# Fitting a minibinder to FlgN

The starting design is a 67-residue minibinder that lays its second helix against the helices of its target, the flagellar export chaperone FlgN from Kistimonas.

Target sequence: MTEPLLKTLQDGCTLLATLHTQLTRQHSALVSRQTTRLQHMASLIEKSHGLLANHTARCQDQLARLGYKTLVAWLNNPGSTLSTEAVNEARSLHREYLALALQCQQQRDTNHWLLEKQSQVCQLYVNQLNGLKRQRYNALGQRVNDRAAHKLVQS

Starting binder: MSEEEREEEELERLEEEAMEIVSKIKDPIAKAAAQAVVDYYGSMGSPEALRRGIRKVRRILRRSERR

Folding the sequences together gives this model.
Amino acid sequence: MTEPLLKTLQDGCTLLATLHTQLTRQHSALVSRQTTRLQHMASLIEKSHGLLANHTARCQDQLARLGYKTLVAWLNNPGSTLSTEAVNEARSLHREYLALALQCQQQRDTNHWLLEKQSQVCQLYVNQLNGLKRQRYNALGQRVNDRAAHKLVQS
Amino acid sequence: MSEEEREEEELERLEEEAMEIVSKIKDPIAKAAAQAVVDYYGSMGSPEALRRGIRKVRRILRRSERR
Repeated sequence: MTEPLLKTLQDGCTLLATLHTQLTRQHSALVSRQTTRLQHMASLIEKSHGLLANHTARCQDQLARLGYKTLVAWLNNPGSTLSTEAVNEARSLHREYLALALQCQQQRDTNHWLLEKQSQVCQLYVNQLNGLKRQRYNALGQRVNDRAAHKLVQS
Repeated sequence: MSEEEREEEELERLEEEAMEIVSKIKDPIAKAAAQAVVDYYGSMGSPEALRRGIRKVRRILRRSERR
């Protein structure tokens, strides 16, 4: 039987690699403005968030049952039953997990920033369309209508 | 008390601080990243290294709260 924490580390790396791929595809869909694809990626990423939260809880529970506060404590004193090869594999998986987790965070932050900017542009465009009935924008992007100066200050 | 014992006590204190910060993170990606950071810098066995890890984990927490 494979050591449970080793399997959990491997499962975590697989989960994060999948999530990183999904976030990379989400980035591409944002750049290309592919709305249907964005909806699909959002659904997949939401499922992966749930799986990651469950996996993190499972890892913490496994460590706690073994009497360890952290994975590093287990890696440094795994008990006499683990081979040197198994400990080295666990250290390698942990480094991969760290790299993947940081890459996911960076990609997710980039994607959120892009989404925020695209939403701001879309809202400005919607405001311009609504203004065609009562108000317009000048070359500086300021609203000009019956009450343009007051509204521009408030927005 | 020896220099080694003082360092070990400081490491234990810093580890507890780091775990408390990680416990505040709700976002699954940020929490996974923060836990991995704590584990990595904690494995170096140096209070200076773990203080660097704690600064990174605090940054991760702050980023997660802004979203």

The binder's Pro28 meets the target's His49, Leu52 and Ala53, while Ile29 nestles among target Leu19, His49, Cys104, Gln105 and Arg108. Binder Ala32, Ala33 and Ala36 face the target's Tyr97, Ala101 and Leu98. At one end of this strip, binder Asp27 forms a salt bridge with target Arg108; at the other, binder Asp39 and Ser43 rest against target Val72.

All structures and outcomes here are computed predictions, not measurements. Each step makes substitutions in the binder and compares the result with the reference, the best design so far.

## E16Y/D27Y/A33R/Y40L

True or false: with E16Y/D27Y/A33R/Y40L, the binder is no longer predicted to bind as well as the reference.

True, and by a wide margin. No reliable complex emerges, so the reasons are inferred from the old contacts. Tyr27 gives up the salt bridge to target Arg108, and Arg33 puts a long, charged chain where a methyl group met target Ala101.

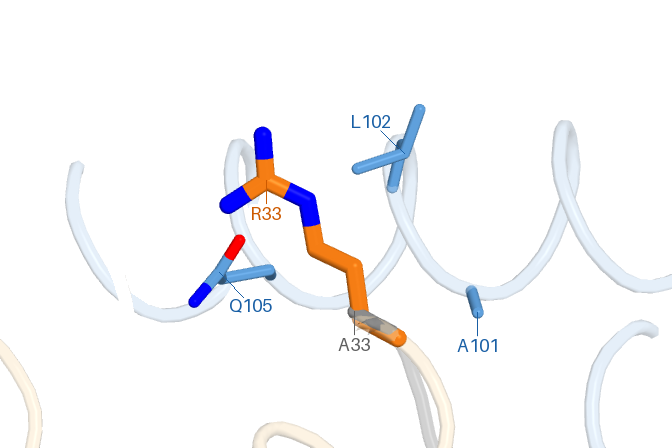
A33R laid onto the earlier pose near target Ala101, Leu102 and Gln105, with the old side chain gray, the new one orange and target residues blue. These views use one predicted model apiece and draw its polar contacts as dashes; the text goes by what most predictions agree on, which may be fewer bonds.

## I29K/S43A

Might I29K/S43A make this a weaker binder?

Yes, much weaker in the prediction, with no dependable placement. Lys29 would bring a positive charge into a partly hydrophobic pocket beside target Arg108. That seems costlier than trimming Ser43 near target Val72, though the two are not separated.

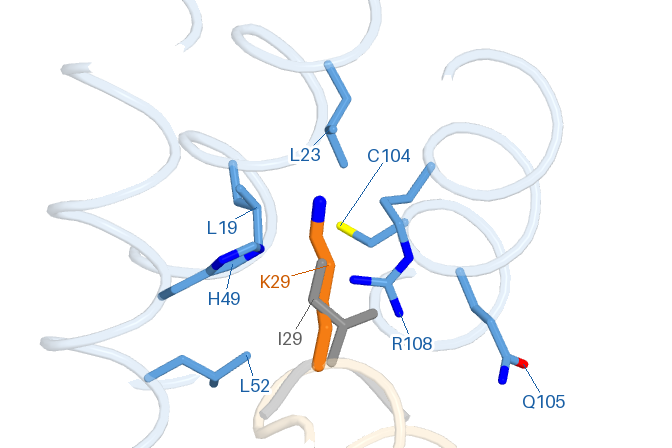
I29K laid onto the earlier pose near target Leu19, His49 and Arg108.

## E16Y/P28G/D39H/R67L

Is E16Y/P28G/D39H/R67L an improvement over the reference?

No, it is a large predicted setback, and the binding mode becomes uncertain. Gly28 lacks the ring that met target His49, Leu52 and Ala53, while His39 replaces an acid beside target Val72 and His94. Either could matter, and the effects of Tyr16 and Leu67 cannot be picked out.

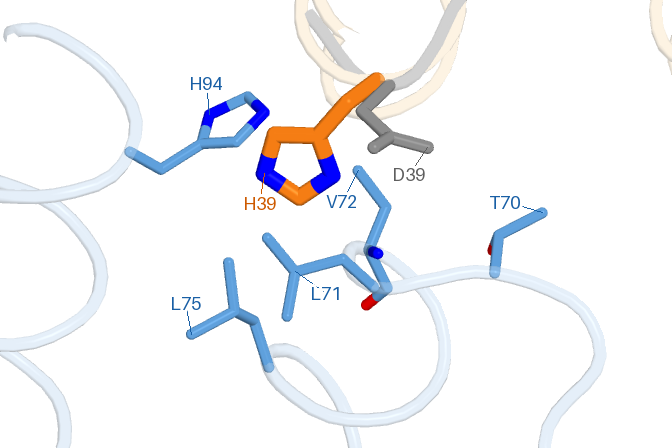
D39H laid onto the earlier pose near target Leu71, Val72 and His94.

## E16H/A36G/Y40W

Would ordering E16H/A36G/Y40W give me a better binder?

No, expect a far worse one. The complex is too uncertain to read, but Gly36 removes the methyl group touching target Tyr97 and Leu98 and may loosen the helix. Trp40 may also crowd target Leu98.

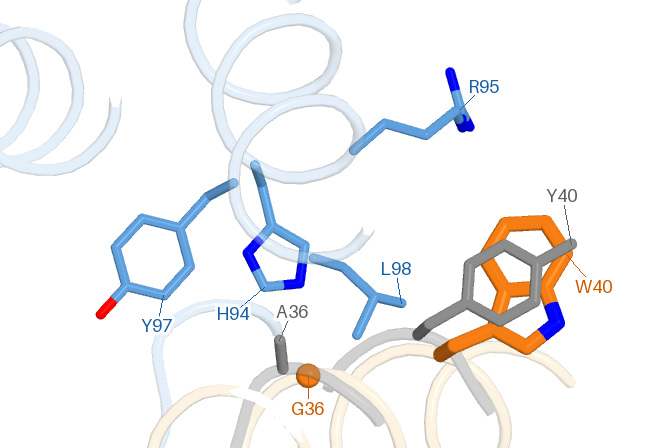
Y40W and A36G with target His94, Arg95, Tyr97 and Leu98.

## D27Y/P28S/I29Q/S43V

Would D27Y/P28S/I29Q/S43V be expected to raise or lower binding?

Lower it, most likely by a lot. The binder finds no settled position. It gives up the charge pairing with target Arg108, and the nonpolar Pro28 and Ile29 both turn polar, plausibly undoing the grip around target His49.

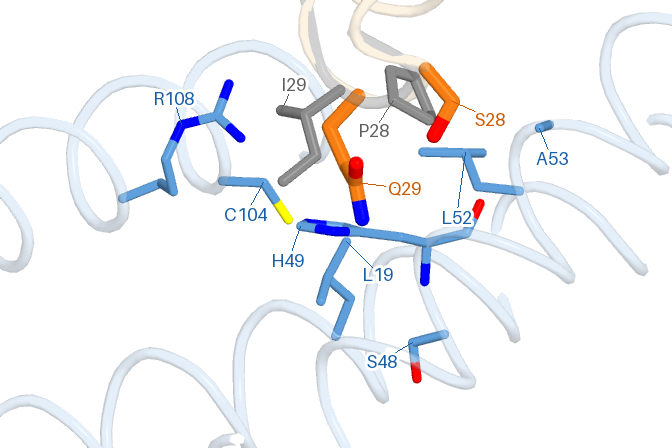
I29Q and P28S laid onto the earlier pose near target His49, Leu52 and Arg108.

## I29N/D39E/M44K/L61F

Is I29N/D39E/M44K/L61F positive, negative or null for predicted affinity?

Strongly negative, with no trustworthy arrangement of the chains. Binder Met44 and Leu61 had no lasting target contact, so suspicion falls on the short, polar Asn29 in the isoleucine's pocket, or on the longer Glu39 beside target His94.

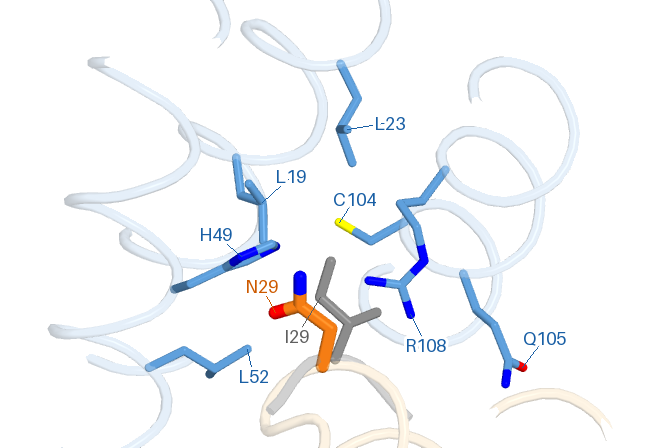
I29N laid onto the earlier pose near target Leu19, His49 and Cys104.

## Q35M/R67L

True or false: with Q35M/R67L, predicted binding falls below that of the reference.

False; it is predicted to bind better. Binder Gln35 only grazed target Gln60, whereas the flexible, nonpolar Met35 lies against both Thr56 and Gln60. Leu67 keeps the contacts with target Arg108 and His112 without holding a positive charge next to Arg108, which probably relieves repulsion.

Elsewhere, binder Asp39 gains a hydrogen bond to the backbone of target Leu71, and binder Arg63 reaches target Gln105. Both substitutions enter the reference and share the credit.

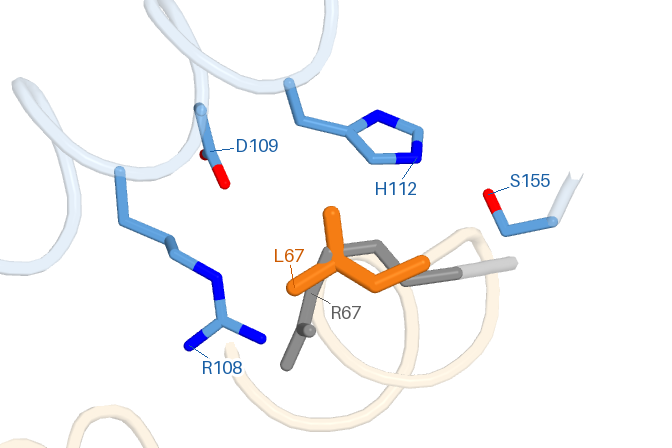
R67L with target Arg108, Asp109 and His112.

## I29L/A36P/V37I/S43R

Could you tell me whether I29L/A36P/V37I/S43R weakens binding?

Yes, greatly, according to the prediction. Leu29 trades target His49 for Leu52, and Ile37 meets target Leu98. Pro36 leaves target Tyr97 for His94 and may distort the helix, while Arg43 sets like charge beside target Arg91. Binder Asp39 now hydrogen-bonds to target His94 instead of the Leu71 backbone, and binder Tyr40 loses Leu98.

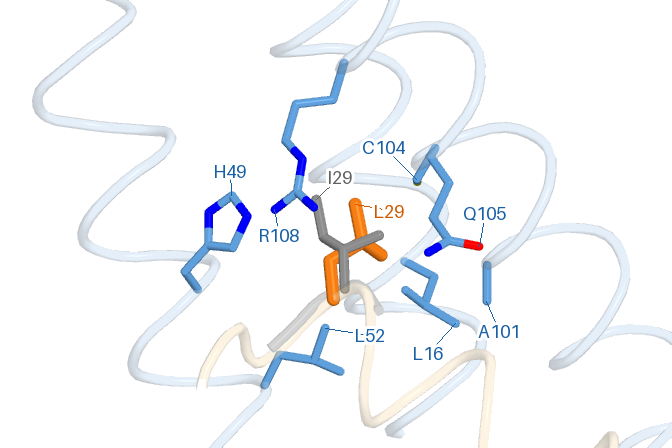
I29L with target His49, Leu52, Cys104 and Arg108.

## I29V/K31A/A32V/S43G

Does I29V/K31A/A32V/S43G improve on the reference?

No, predicted binding is far poorer and the docking is unresolved. Val29 may underfill its pocket, while the branched Val32 may crowd target Leu52 and Tyr97. Similar chemistry does not guarantee a similar fit.

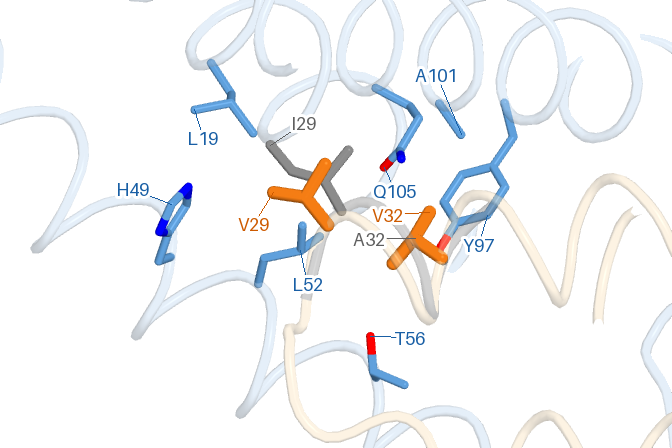
I29V and A32V with target Leu19, His49, Leu52 and Tyr97.

## I29N/A32L/L67R

Would I get a better binder by ordering I29N/A32L/L67R?

No, a much worse one is predicted, with no credible complex. Asn29 makes the pocket residue polar, Leu32 adds bulk where alanine met target Leu52 and Tyr97, and Arg67 restores the charge that sat near target Arg108. Any could contribute.

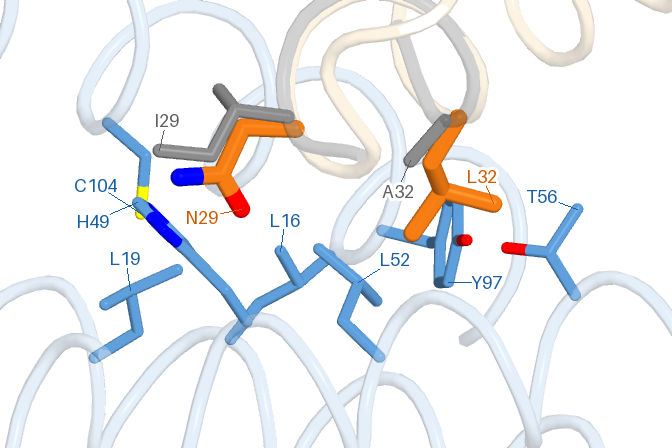
I29N and A32L laid onto the earlier pose near target Leu19, Leu52 and Tyr97.

## D27E/I29Q/A32Y/A33W

Relative to the reference, should D27E/I29Q/A32Y/A33W raise or lower binding?

Lower it sharply, most likely. No stable placement is found. Glu27 keeps its charge, but Gln29 is polar, and large aromatic rings replace the alanines facing target Tyr97 and Ala101. They probably hold the helix away from the surface.

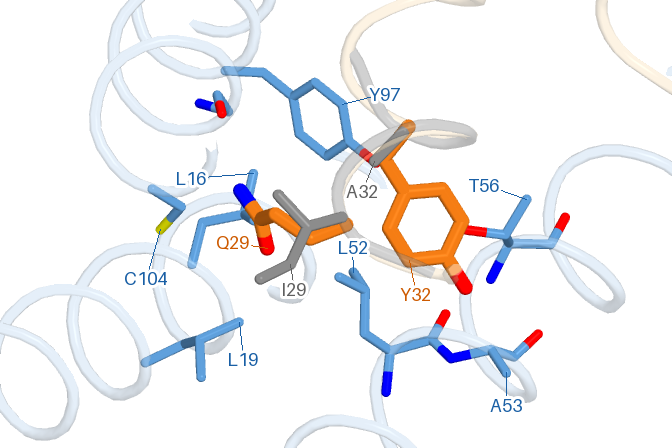
I29Q and A32Y laid onto the earlier pose near target Leu19, Leu52, Tyr97 and Ala101.

## M35K/L67Q

How would you rate M35K/L67Q for affinity: positive, negative or null?

Very negative, most likely. Lys35 still touches target Thr56 and hydrogen-bonds to Gln60. Gln67 hydrogen-bonds to target Asp109 and keeps His112, but leaves Arg108. The bond from binder Asp39 to the target backbone disappears, as does binder Arg63's contact with target Gln105. Exposed hydrogen bonds compete with water, and here they apparently fail to replace nonpolar contact.

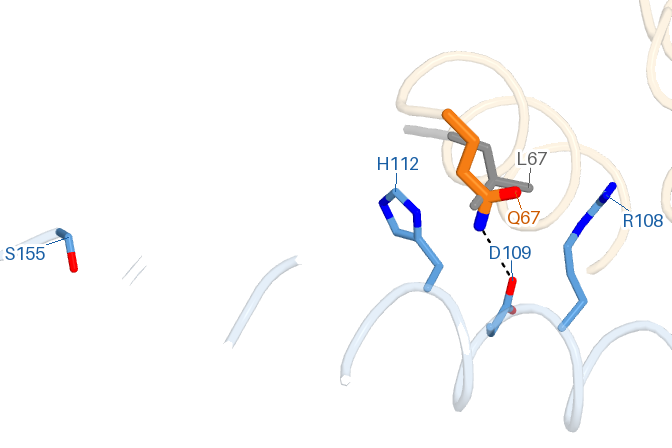
L67Q with target Arg108, Asp109 and His112.

## I29V/D39A/S43Y

True or false: I29V/D39A/S43Y is expected to bind less well than the reference.

True, far less well, and its position is uncertain. Ala39 has no side chain able to bond to the backbone of target Leu71. Val29 shortens the pocket residue, and Tyr43 adds bulk beside target Val72, so the blame cannot be assigned.

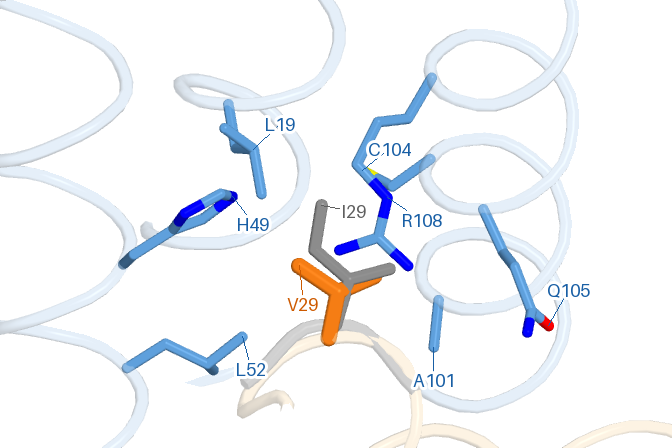
I29V with target Leu19, His49, Cys104 and Arg108.

## K31Q/R66T

I wonder, does K31Q/R66T make this a weaker binder?

Yes, far weaker as modelled. Binder Lys31 brushed target Gln60, and Gln31 leans on Thr56 instead. Thr66 drops a faint contact with target His112, and binder Arg63 loses target Gln105. These small shifts do not explain so large a fall.

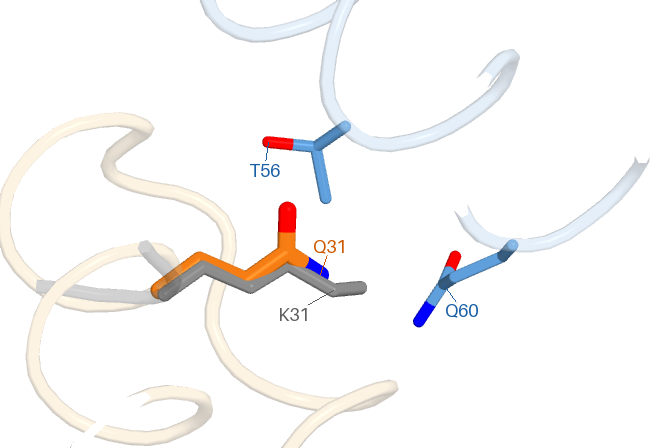
K31Q with target Thr56 and Gln60.

## M19L/G42L/S43E/M44K

Is M19L/G42L/S43E/M44K an advance on the reference?

Yes, it is a predicted improvement. Binder Leu19 and Leu42 both meet target Thr70, extending the interface over a loop that neither position steadily touched before. Glu43 keeps target Val72 and adds a salt bridge to Arg91, the charge that Arg43 faced unfavorably. Lys44 stays clear of the target. Added nonpolar contact and charge pairing plausibly both help, and all four substitutions carry forward.

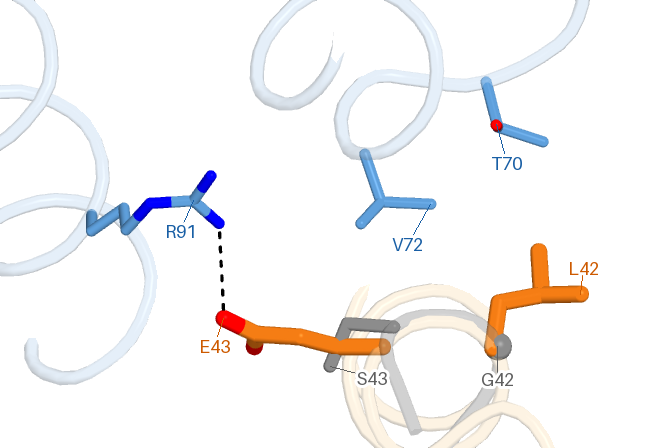
S43E and G42L with target Thr70, Val72 and Arg91.

## K31I/A32L/L42F

Would an order for K31I/A32L/L42F bring me a better binder?

No, the prediction is far worse and offers no convincing pose. Binder Ile29 is intact this time, which strengthens the suspicion that Leu32 is too large for target Leu52 and Tyr97. Still, Ile31 near target Thr56 or Phe42 near Thr70 could be responsible.

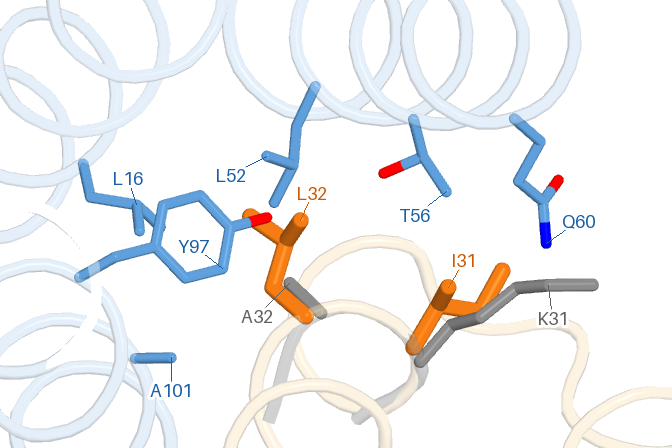
A32L and K31I laid onto the earlier pose near target Leu52, Thr56 and Tyr97.

## L11M/A30S/V37L

Should we expect L11M/A30S/V37L to raise or lower binding?

Raise it, most likely. Binder Ala30 only skimmed target Gln105 and Arg108, whereas the hydroxyl of Ser30 hydrogen-bonds to Arg108. Leu37 reaches target Leu98, which valine hardly touched, and Met11 makes no lasting target contact. These gains seem to outweigh binder Ile60 and Arg63 losing target Gln105. All three substitutions join the reference.

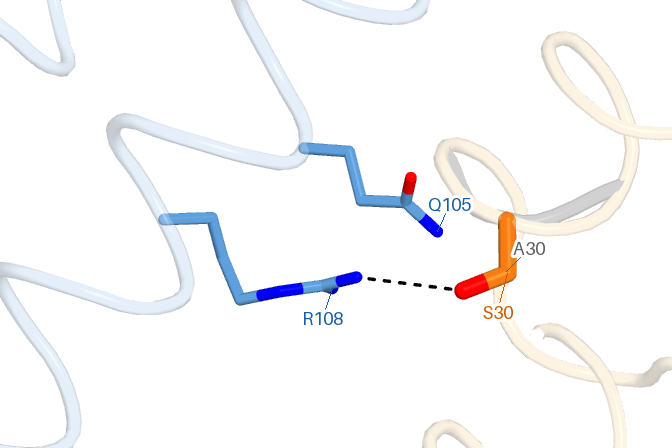
A30S with target Gln105 and Arg108.

## The resulting design and what FlgN wants

The best design carries L11M/M19L/A30S/Q35M/V37L/G42L/S43E/M44K/R67L. Its modelled interface is confident, and it is predicted to bind far better than the starting design.

Final binder: MSEEEREEEEMERLEEEALEIVSKIKDPISKAAAMALVDYYLEKGSPEALRRGIRKVRRILRRSERL

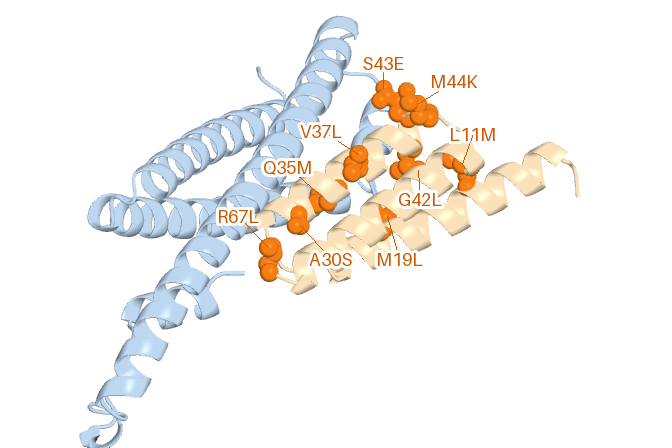
The final complex, with the target pale blue, the binder pale orange and side chains that differ from the start as orange spheres.

The predictions favor keeping the center of the binder's second helix: Pro28 against target His49 and Leu52, Ile29 in its pocket, and small alanines at 32, 33 and 36. Every variant altering these fares much worse, although no substitution is tested alone.

Around that center, they favor nonpolar side chains: Met35 on target Thr56 and Gln60, Leu37 and Tyr40 on Leu98, Leu19 and Leu42 on Thr70, and Leu67 on Arg108 and His112. Polar groups appear to work best with matched partners. Binder Asp27 and Ser30 engage target Arg108, Asp39 bonds to the backbone of Leu71 and Val72, Glu43 pairs with Arg91 and Arg95, and Arg63 pairs with Asp109.

The predictions argue against polarity or a changed shape at binder position 29, bulk at 32 and 33, glycine or proline at 36, and positive charge at 43 or 67, beside the target's arginines.